A nanobody against a HigA family antidote protein

A patch of leucines and phenylalanines mingled with charged side chains and exposed backbone posed the chemical problem here: how could a binder cover the greasy parts without stranding the polar ones? The target was a HigA family addiction module antidote protein from a Gemmatimonadota bacterium. All structures were computed, and each outcome reflected a prediction model's assessment of the interface, not a measurement.

Target sequence: MTGRPAETPPPHPGEKLRGEFVRPLGLTQEGLARRLGISFRRVNEVLNEKRGVTLDTALRLERLFGREAQYWMTLQLAWDLWHARRGELGQAVAREVSPLRPPSSVPGPGDRNLPPESISE

Starting nanobody: QVQLVESGGGVVQTGDSLMLSCTVSGHIPRIFGMGWFRQTPRKQREFVAAIFEVFDKTIYGNSVKGRFTVSRDNAKNMVYLRMNSLKPEDTAVYFCAVHKPGSPPFKSPEGYEYWGQGTQVTVSS

The two are predicted to dock like this:
């Protein structure tokens, strides 16, 4: 995962759970739900990418499969950021917050709408 | 220190059955699964079978499905490979291995971390 957002979304944690564990081991969703101690609906929605992985789910997956909770939460974070940047939150942030402009030896013509900040050092 | 020791190999005839066993000793905090691989000269290790008792699942390589059965005896800390209807193509050194927790893939050697030294199985025509 890089700092620059990609044009296609990163994989949802459900895609990785399905492709790397559920299908190769031939697990049923009901069996997985029972072993994780969560509802069938919760498992189904994660595997169908309709629900994210929470810390609770990530810790349960770590205990069951041995894949670290951080792995699952990193996938969820990347997914959430990709969508947030392209949705209403990202649009609101772009309207409400201006990036700090690095110092420049040549003034840019696009700066006329930014208020001067008395922060130059 | 973890040690895996295979036994039960030998020379048999086409059509015979054989059972391999693997004893695991040492400290492994949690075993998620154990598998069997085999290797012939000039070839990479081939997945044979694995048992993931945590999930109550066994999986098999295509060339042995229906003929081989993997099982485990927790009381003796052993894993077994029963091989039925043996063919000359099954001639190989057979290795047992412990799966790395949380590390797909399940059918390739990269998913496994502790390995035995292997036991030779030779199937005569």
């Amino acid at each position: 995962m890089t700092g620059r957002p990609a044009e296609t979304p990163p994989p949802h944690p459900g895609e990785k759970l399905r492709g790397e564990f559920v299908r190769p081991l031939g697990l049923t969703q009901e069996g997985l739900a029972r072993r994780l101690g969560i509802s069938f609906r919760r498992v189904n929605e994660v595997l169908n990418e309709k629900r994210g992985v929470t810390l609770d789910t990530a810790l349960r997956l770590e205990r069951l499969f041995g894949r670290e909770a951080q792995y699952w939460m990193t996938l969820q974070l990347a997914w959430d950021l990709w969508h947030a940047r392209r949705g209403e939150l990202g649009q609101a942030v772009a309207r409400e917050v201006s990036p700090l402009r690095p110092p420049s030896s040549v003034p840019g013509p696009g700066d006329r709408n930014l208020p001067p900040e008395s922060i130059s050092e | 220190q973890v040690q895996l020791v295979e036994s039960g190999g030998g020379v048999v005839q086409t059509g015979d059955s054989l059972m391999l066993s693997c004893t695991v000793s040492g400290h492994i905090p949690r075993i998620f699964g154990m598998g069997w691989f085999r290797q012939t000269p000039r070839k990479q290790r081939e997945f044979v079978a694995a048992i993931f008792e945590v999930f109550d699942k066994t999986i098999y390589g295509n060339s042995v499905k229906g003929r081989f059965t993997v099982s485990r005896d927790n009381a003796k800390n052993m894993v077994y490979l029963r091989m039925n209807s043996l063919k000359p193509e099954d001639t190989a050194v057979y290795f047992c291995a412990v799966h790395k927790p949380g590390s797909p893939p399940f059918k390739s050697p990269e998913g496994y971390e502790y390995w035995g030294q292997g036991t030779q199985v030779t199937v005569s025509s």

Numbering ran sequentially along each chain, without an antibody scheme. Every mutation was made in the nanobody, starting from the current lead, which at first was the sequence above.

Round 1. F106N replaced a CDR3 ring that rested on target F21, P24 and L25. The variant ranked worse and was dropped. Asparagine found no lasting partner, probably being too small and polar for that surface. Binder P105 moved against the patch, but CDR2 lost contacts.

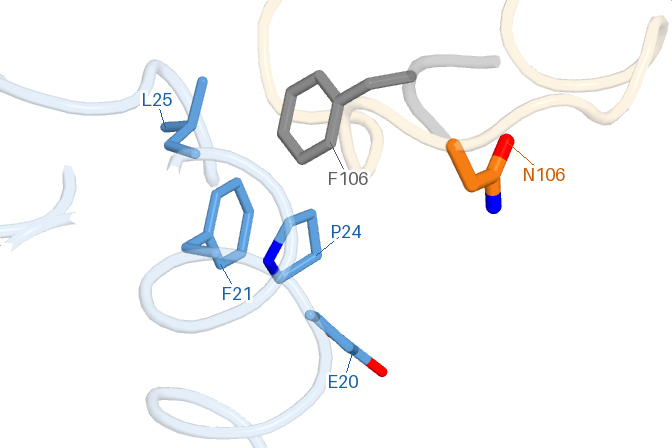
F106N beside target E20, F21, P24 and L25, with the old side chain gray, the new one orange and target residues blue. Each close-up shows one of several predicted models, with close polar atoms joined by dashes; a bond that most other predictions lack is treated as absent in the text.

Round 2. G102A added a methyl group where the CDR3 backbone hydrogen-bonded to target R67 and the backbone of F65. Predicted affinity fell sharply, and glycine stayed. The model could not place the variant reliably. So close an approach may have left no room for a side chain, or required backbone angles that favor glycine.

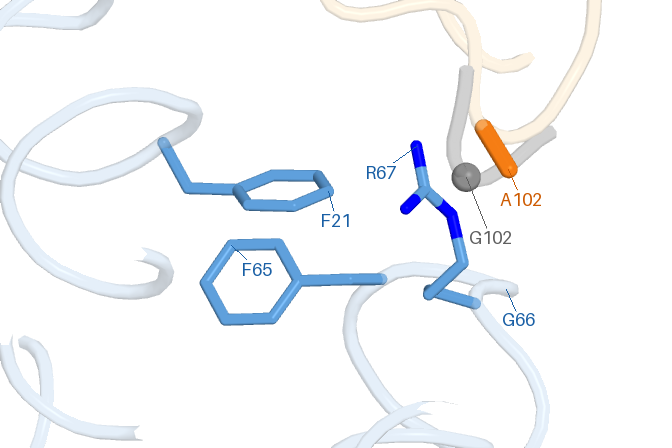
G102A near target F21, F65, G66 and R67.

Round 3. P104G removed a CDR3 proline lying against target E20 and F21. It scored far below the current lead and was discarded. No dependable binding arrangement emerged, perhaps because glycine both removed contact surface and loosened the loop.

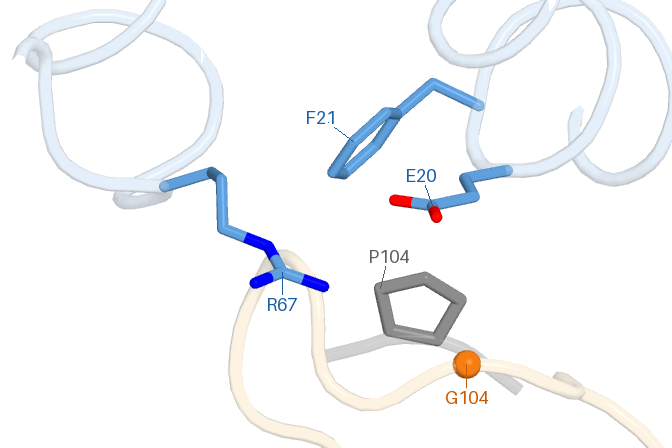
P104G near target E20, F21 and R67.

Round 4. D56Y changed a CDR2 aspartate that only grazed target R35. The ranking hardly moved, so the current lead stood. Tyrosine made no persistent contact, while gains and losses elsewhere may have cancelled. The aspartate's charge seemed dispensable.

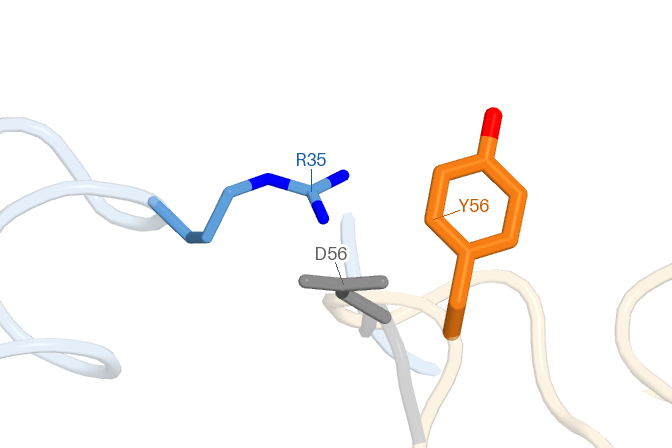
D56Y near target R35.

Round 5. F55R, D56K and S103L came together. Binder F55 had nestled among target L25, L27, L64 and F65, with its backbone hydrogen-bonded to R35, while binder D56 and S103 brushed target R35 and R67, respectively. This variant was far less likely to bind, by the model, and was rejected. Its placement was uncertain. Trading a hydrophobic ring for positive charge near target R35 was a plausible cause, though no single mutation could be blamed.

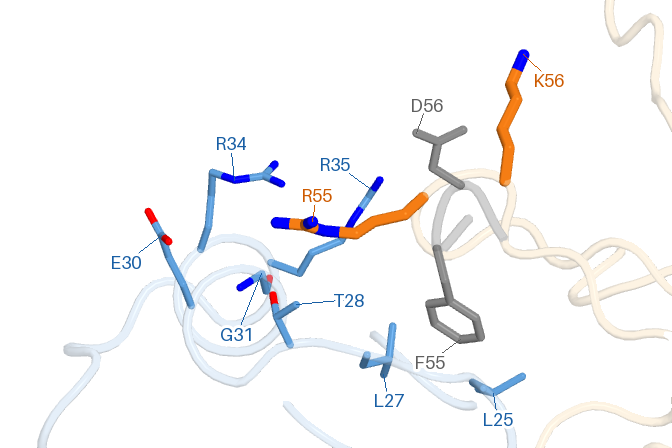
F55R and D56K near target L25, L27, T28, E30, G31, R34 and R35.

Round 6. F32Y added a hydroxyl to a CDR1 ring touching target F65 and G66. It ranked worse and was not kept. Tyrosine held no stable contact, and binder R30 lost its hydrogen bond to the target R63 backbone. The hydroxyl may have been hard to accommodate there.

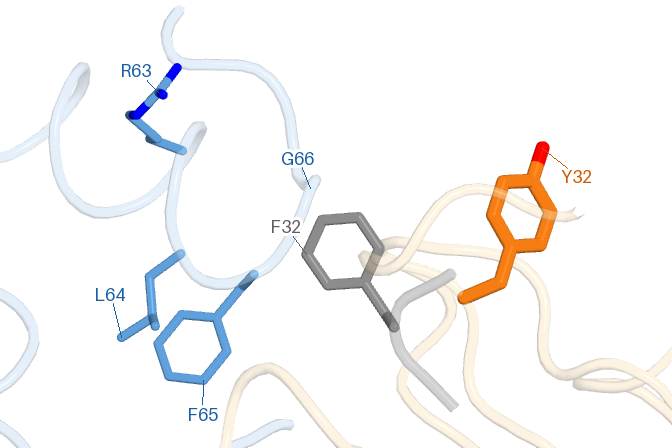
F32Y beside target R63, L64, F65 and G66.

Round 7. F106M put a flexible side chain in place of the ring covering target F21, P24 and L25. Predicted affinity was lower, and phenylalanine remained. Methionine reached the same residues, although binder P104 slipped off target F21. Together with round 1, this suggested that a broad, rigid ring suited the patch better than hydrophobicity alone.

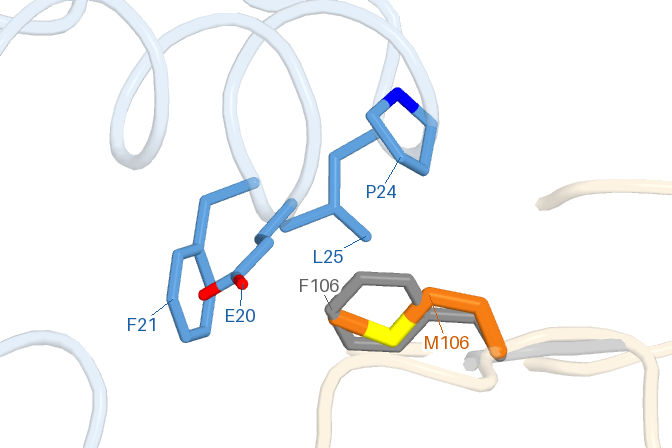
F106M beside target E20, F21, P24 and L25.

Round 8. V54I, F55M and K57N altered CDR2. Binder V54 had offered a backbone hydrogen bond to target R35, F55 had occupied the cluster around target L27 and F65, and K57 had touched target L27 and bonded to the G26 backbone. The combination ranked far better and became the current lead. I54 kept the backbone bond and now lay against target L27, R35, L64 and F65. M55 met target L27, G31 and L32, and N57 bonded to the target L25 backbone. Binder E53 also gained a salt bridge to target R35, binder I59 reached target L25, and binder R30 bonded to the target L64 backbone. The loop apparently covered the hydrophobic surface more fully, but the credit belonged to the set.

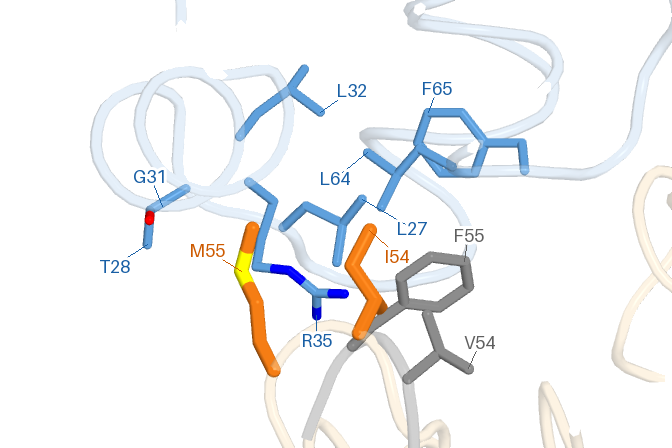
F55M and V54I among target L27, T28, G31, L32, R35, L64 and F65.

Round 9. R30S, F32Q and F106L were combined. Binder R30 had bonded to the target R63 and L64 backbone, despite lying near the like-charged R35. Binder F32 had touched target L25 and F65, and F106 the F21 patch. The variant scored far below the current lead and was set aside. The model settled on no convincing complex, possibly because several anchors were weakened at once.

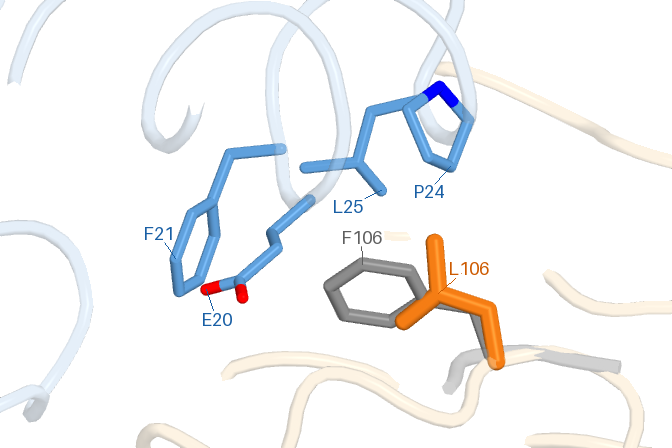
F106L beside target E20, F21, P24 and L25.

Round 10. M55D placed an acid where methionine contacted target L27, G31 and L32. Predicted affinity was much lower, so methionine stayed. Aspartate formed salt bridges with target R34 and R35, but the hydrophobic contacts vanished, as did binder I54's backbone bond to target R35. Exposed charge pairs probably could not repay those losses.

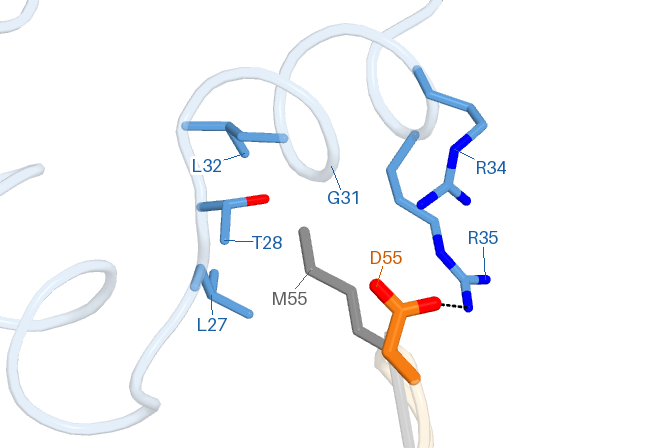
M55D near target L27, T28, G31, L32, R34 and R35.

Round 11. P104Y exchanged the proline on target E20 and F21 for an aromatic ring. It scored about level with the current lead, which was retained. Tyrosine touched only target E20, and binder E53 gained a backbone hydrogen bond to target R35. Given glycine's result, the position seemed to need some bulk, though not proline specifically.

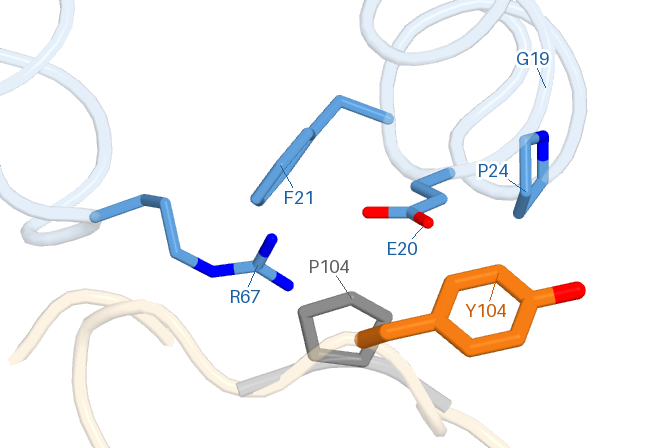
P104Y near target G19, E20, F21, P24 and R67.

Round 12. F52W enlarged a CDR2 ring resting on target L25. The model judged it far less likely to bind, and it was abandoned. Tryptophan still touched L25, but binder M55 left target L32, and binder R30 came near the like-charged target R63. The larger ring may have displaced neighboring loops.

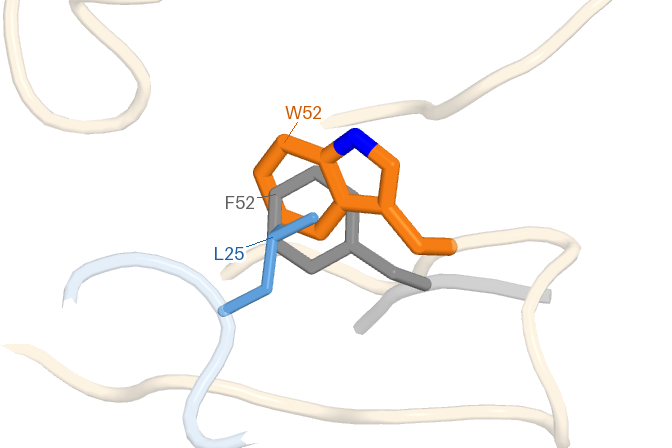
F52W beside target L25.

Round 13. R30K, F52T and F106I changed the arginine bonded to the target R63 and L64 backbone, the ring on target L25, and the ring on target F21, P24 and L25. They ranked far worse and were not carried forward. No trustworthy geometry was found. Removing both rings may have uncovered target L25, though the mutations' effects could not be separated.

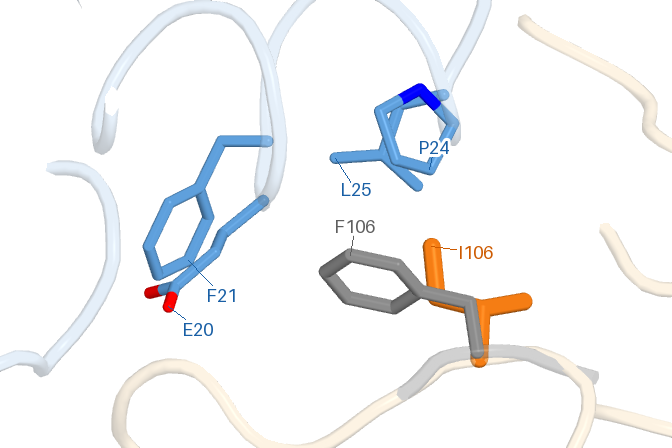
F106I near target E20, F21, P24 and L25, with the variant superimposed on the earlier design's pose.

Round 14. P105L replaced a CDR3 proline with no consistent target contact. It scored above the current lead and took its place. Leucine made no lasting contact either, and binder P104 lost touch with target F21. The contacts did not explain the gain, although altered loop shape was one possibility.

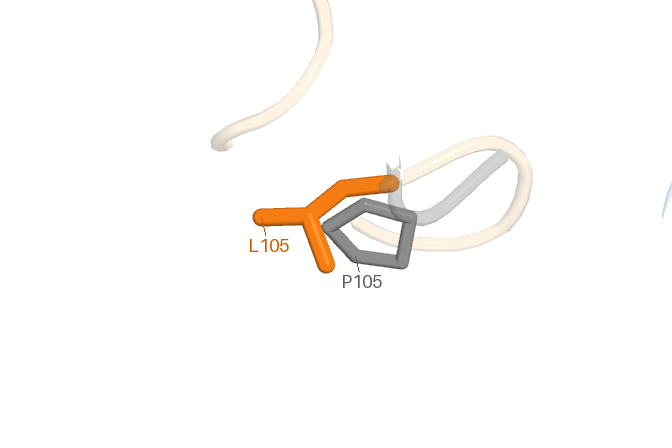
P105L, with no target residue close enough to be drawn.

Round 15. N57G removed the asparagine bonded to the target L25 backbone. Predicted affinity dropped steeply, and asparagine was retained. Glycine no longer engaged the target, binder E53 and I54 lost their polar bonds to target R35, and binder M55 left target L32. Asparagine had probably helped hold CDR2 in position.

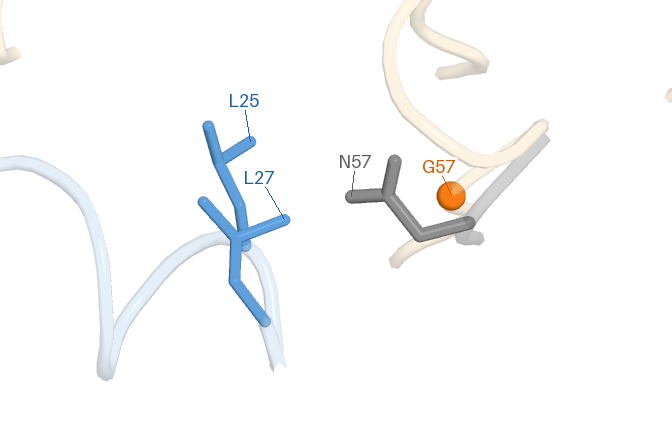
N57G near target L25 and L27.

Round 16. I54L shifted the branch point of a residue that touched target L27, L64 and F65 and bonded through its backbone to R35. It ranked worse, leaving isoleucine in place. Leucine kept those contacts and also leaned on target R35, but binder M55 lost target L32. Isoleucine's shape may have positioned its neighbor better.

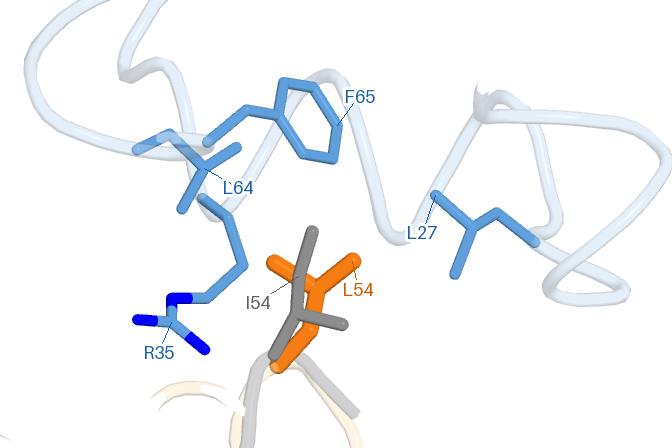
I54L among target L27, R35, L64 and F65.

The best design overall came from round 14 and carried V54I, F55M, K57N and P105L. It ranked far better than the start, with a confidently predicted interface.

Final nanobody: QVQLVESGGGVVQTGDSLMLSCTVSGHIPRIFGMGWFRQTPRKQREFVAAIFEIMDNTIYGNSVKGRFTVSRDNAKNMVYLRMNSLKPEDTAVYFCAVHKPGSPLFKSPEGYEYWGQGTQVTVSS

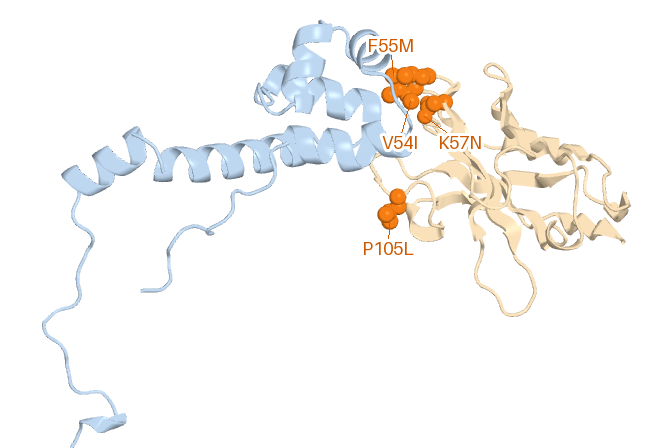
The final complex, with the target pale blue, the binder pale orange and side chains that differ from the start as orange spheres.

The predictions favored close hydrophobic coverage of this target: binder I54 and M55 around target L27, and phenylalanines at binder 32, 52 and 106 over target F21, P24, L25 and F65. Polar anchors framed that core, with binder G102 and N57 bonding to target backbone. Binder R30 did likewise and E53 paired with target R35, though neither was tested alone. Binder 104 accepted proline or tyrosine, and leucine was preferred to proline at 105 for unclear reasons. The model disfavored an acid at binder 55, glycine at 57 or 104, even a methyl at 102, larger rings at 32 or 52, and giving up the ring at 106.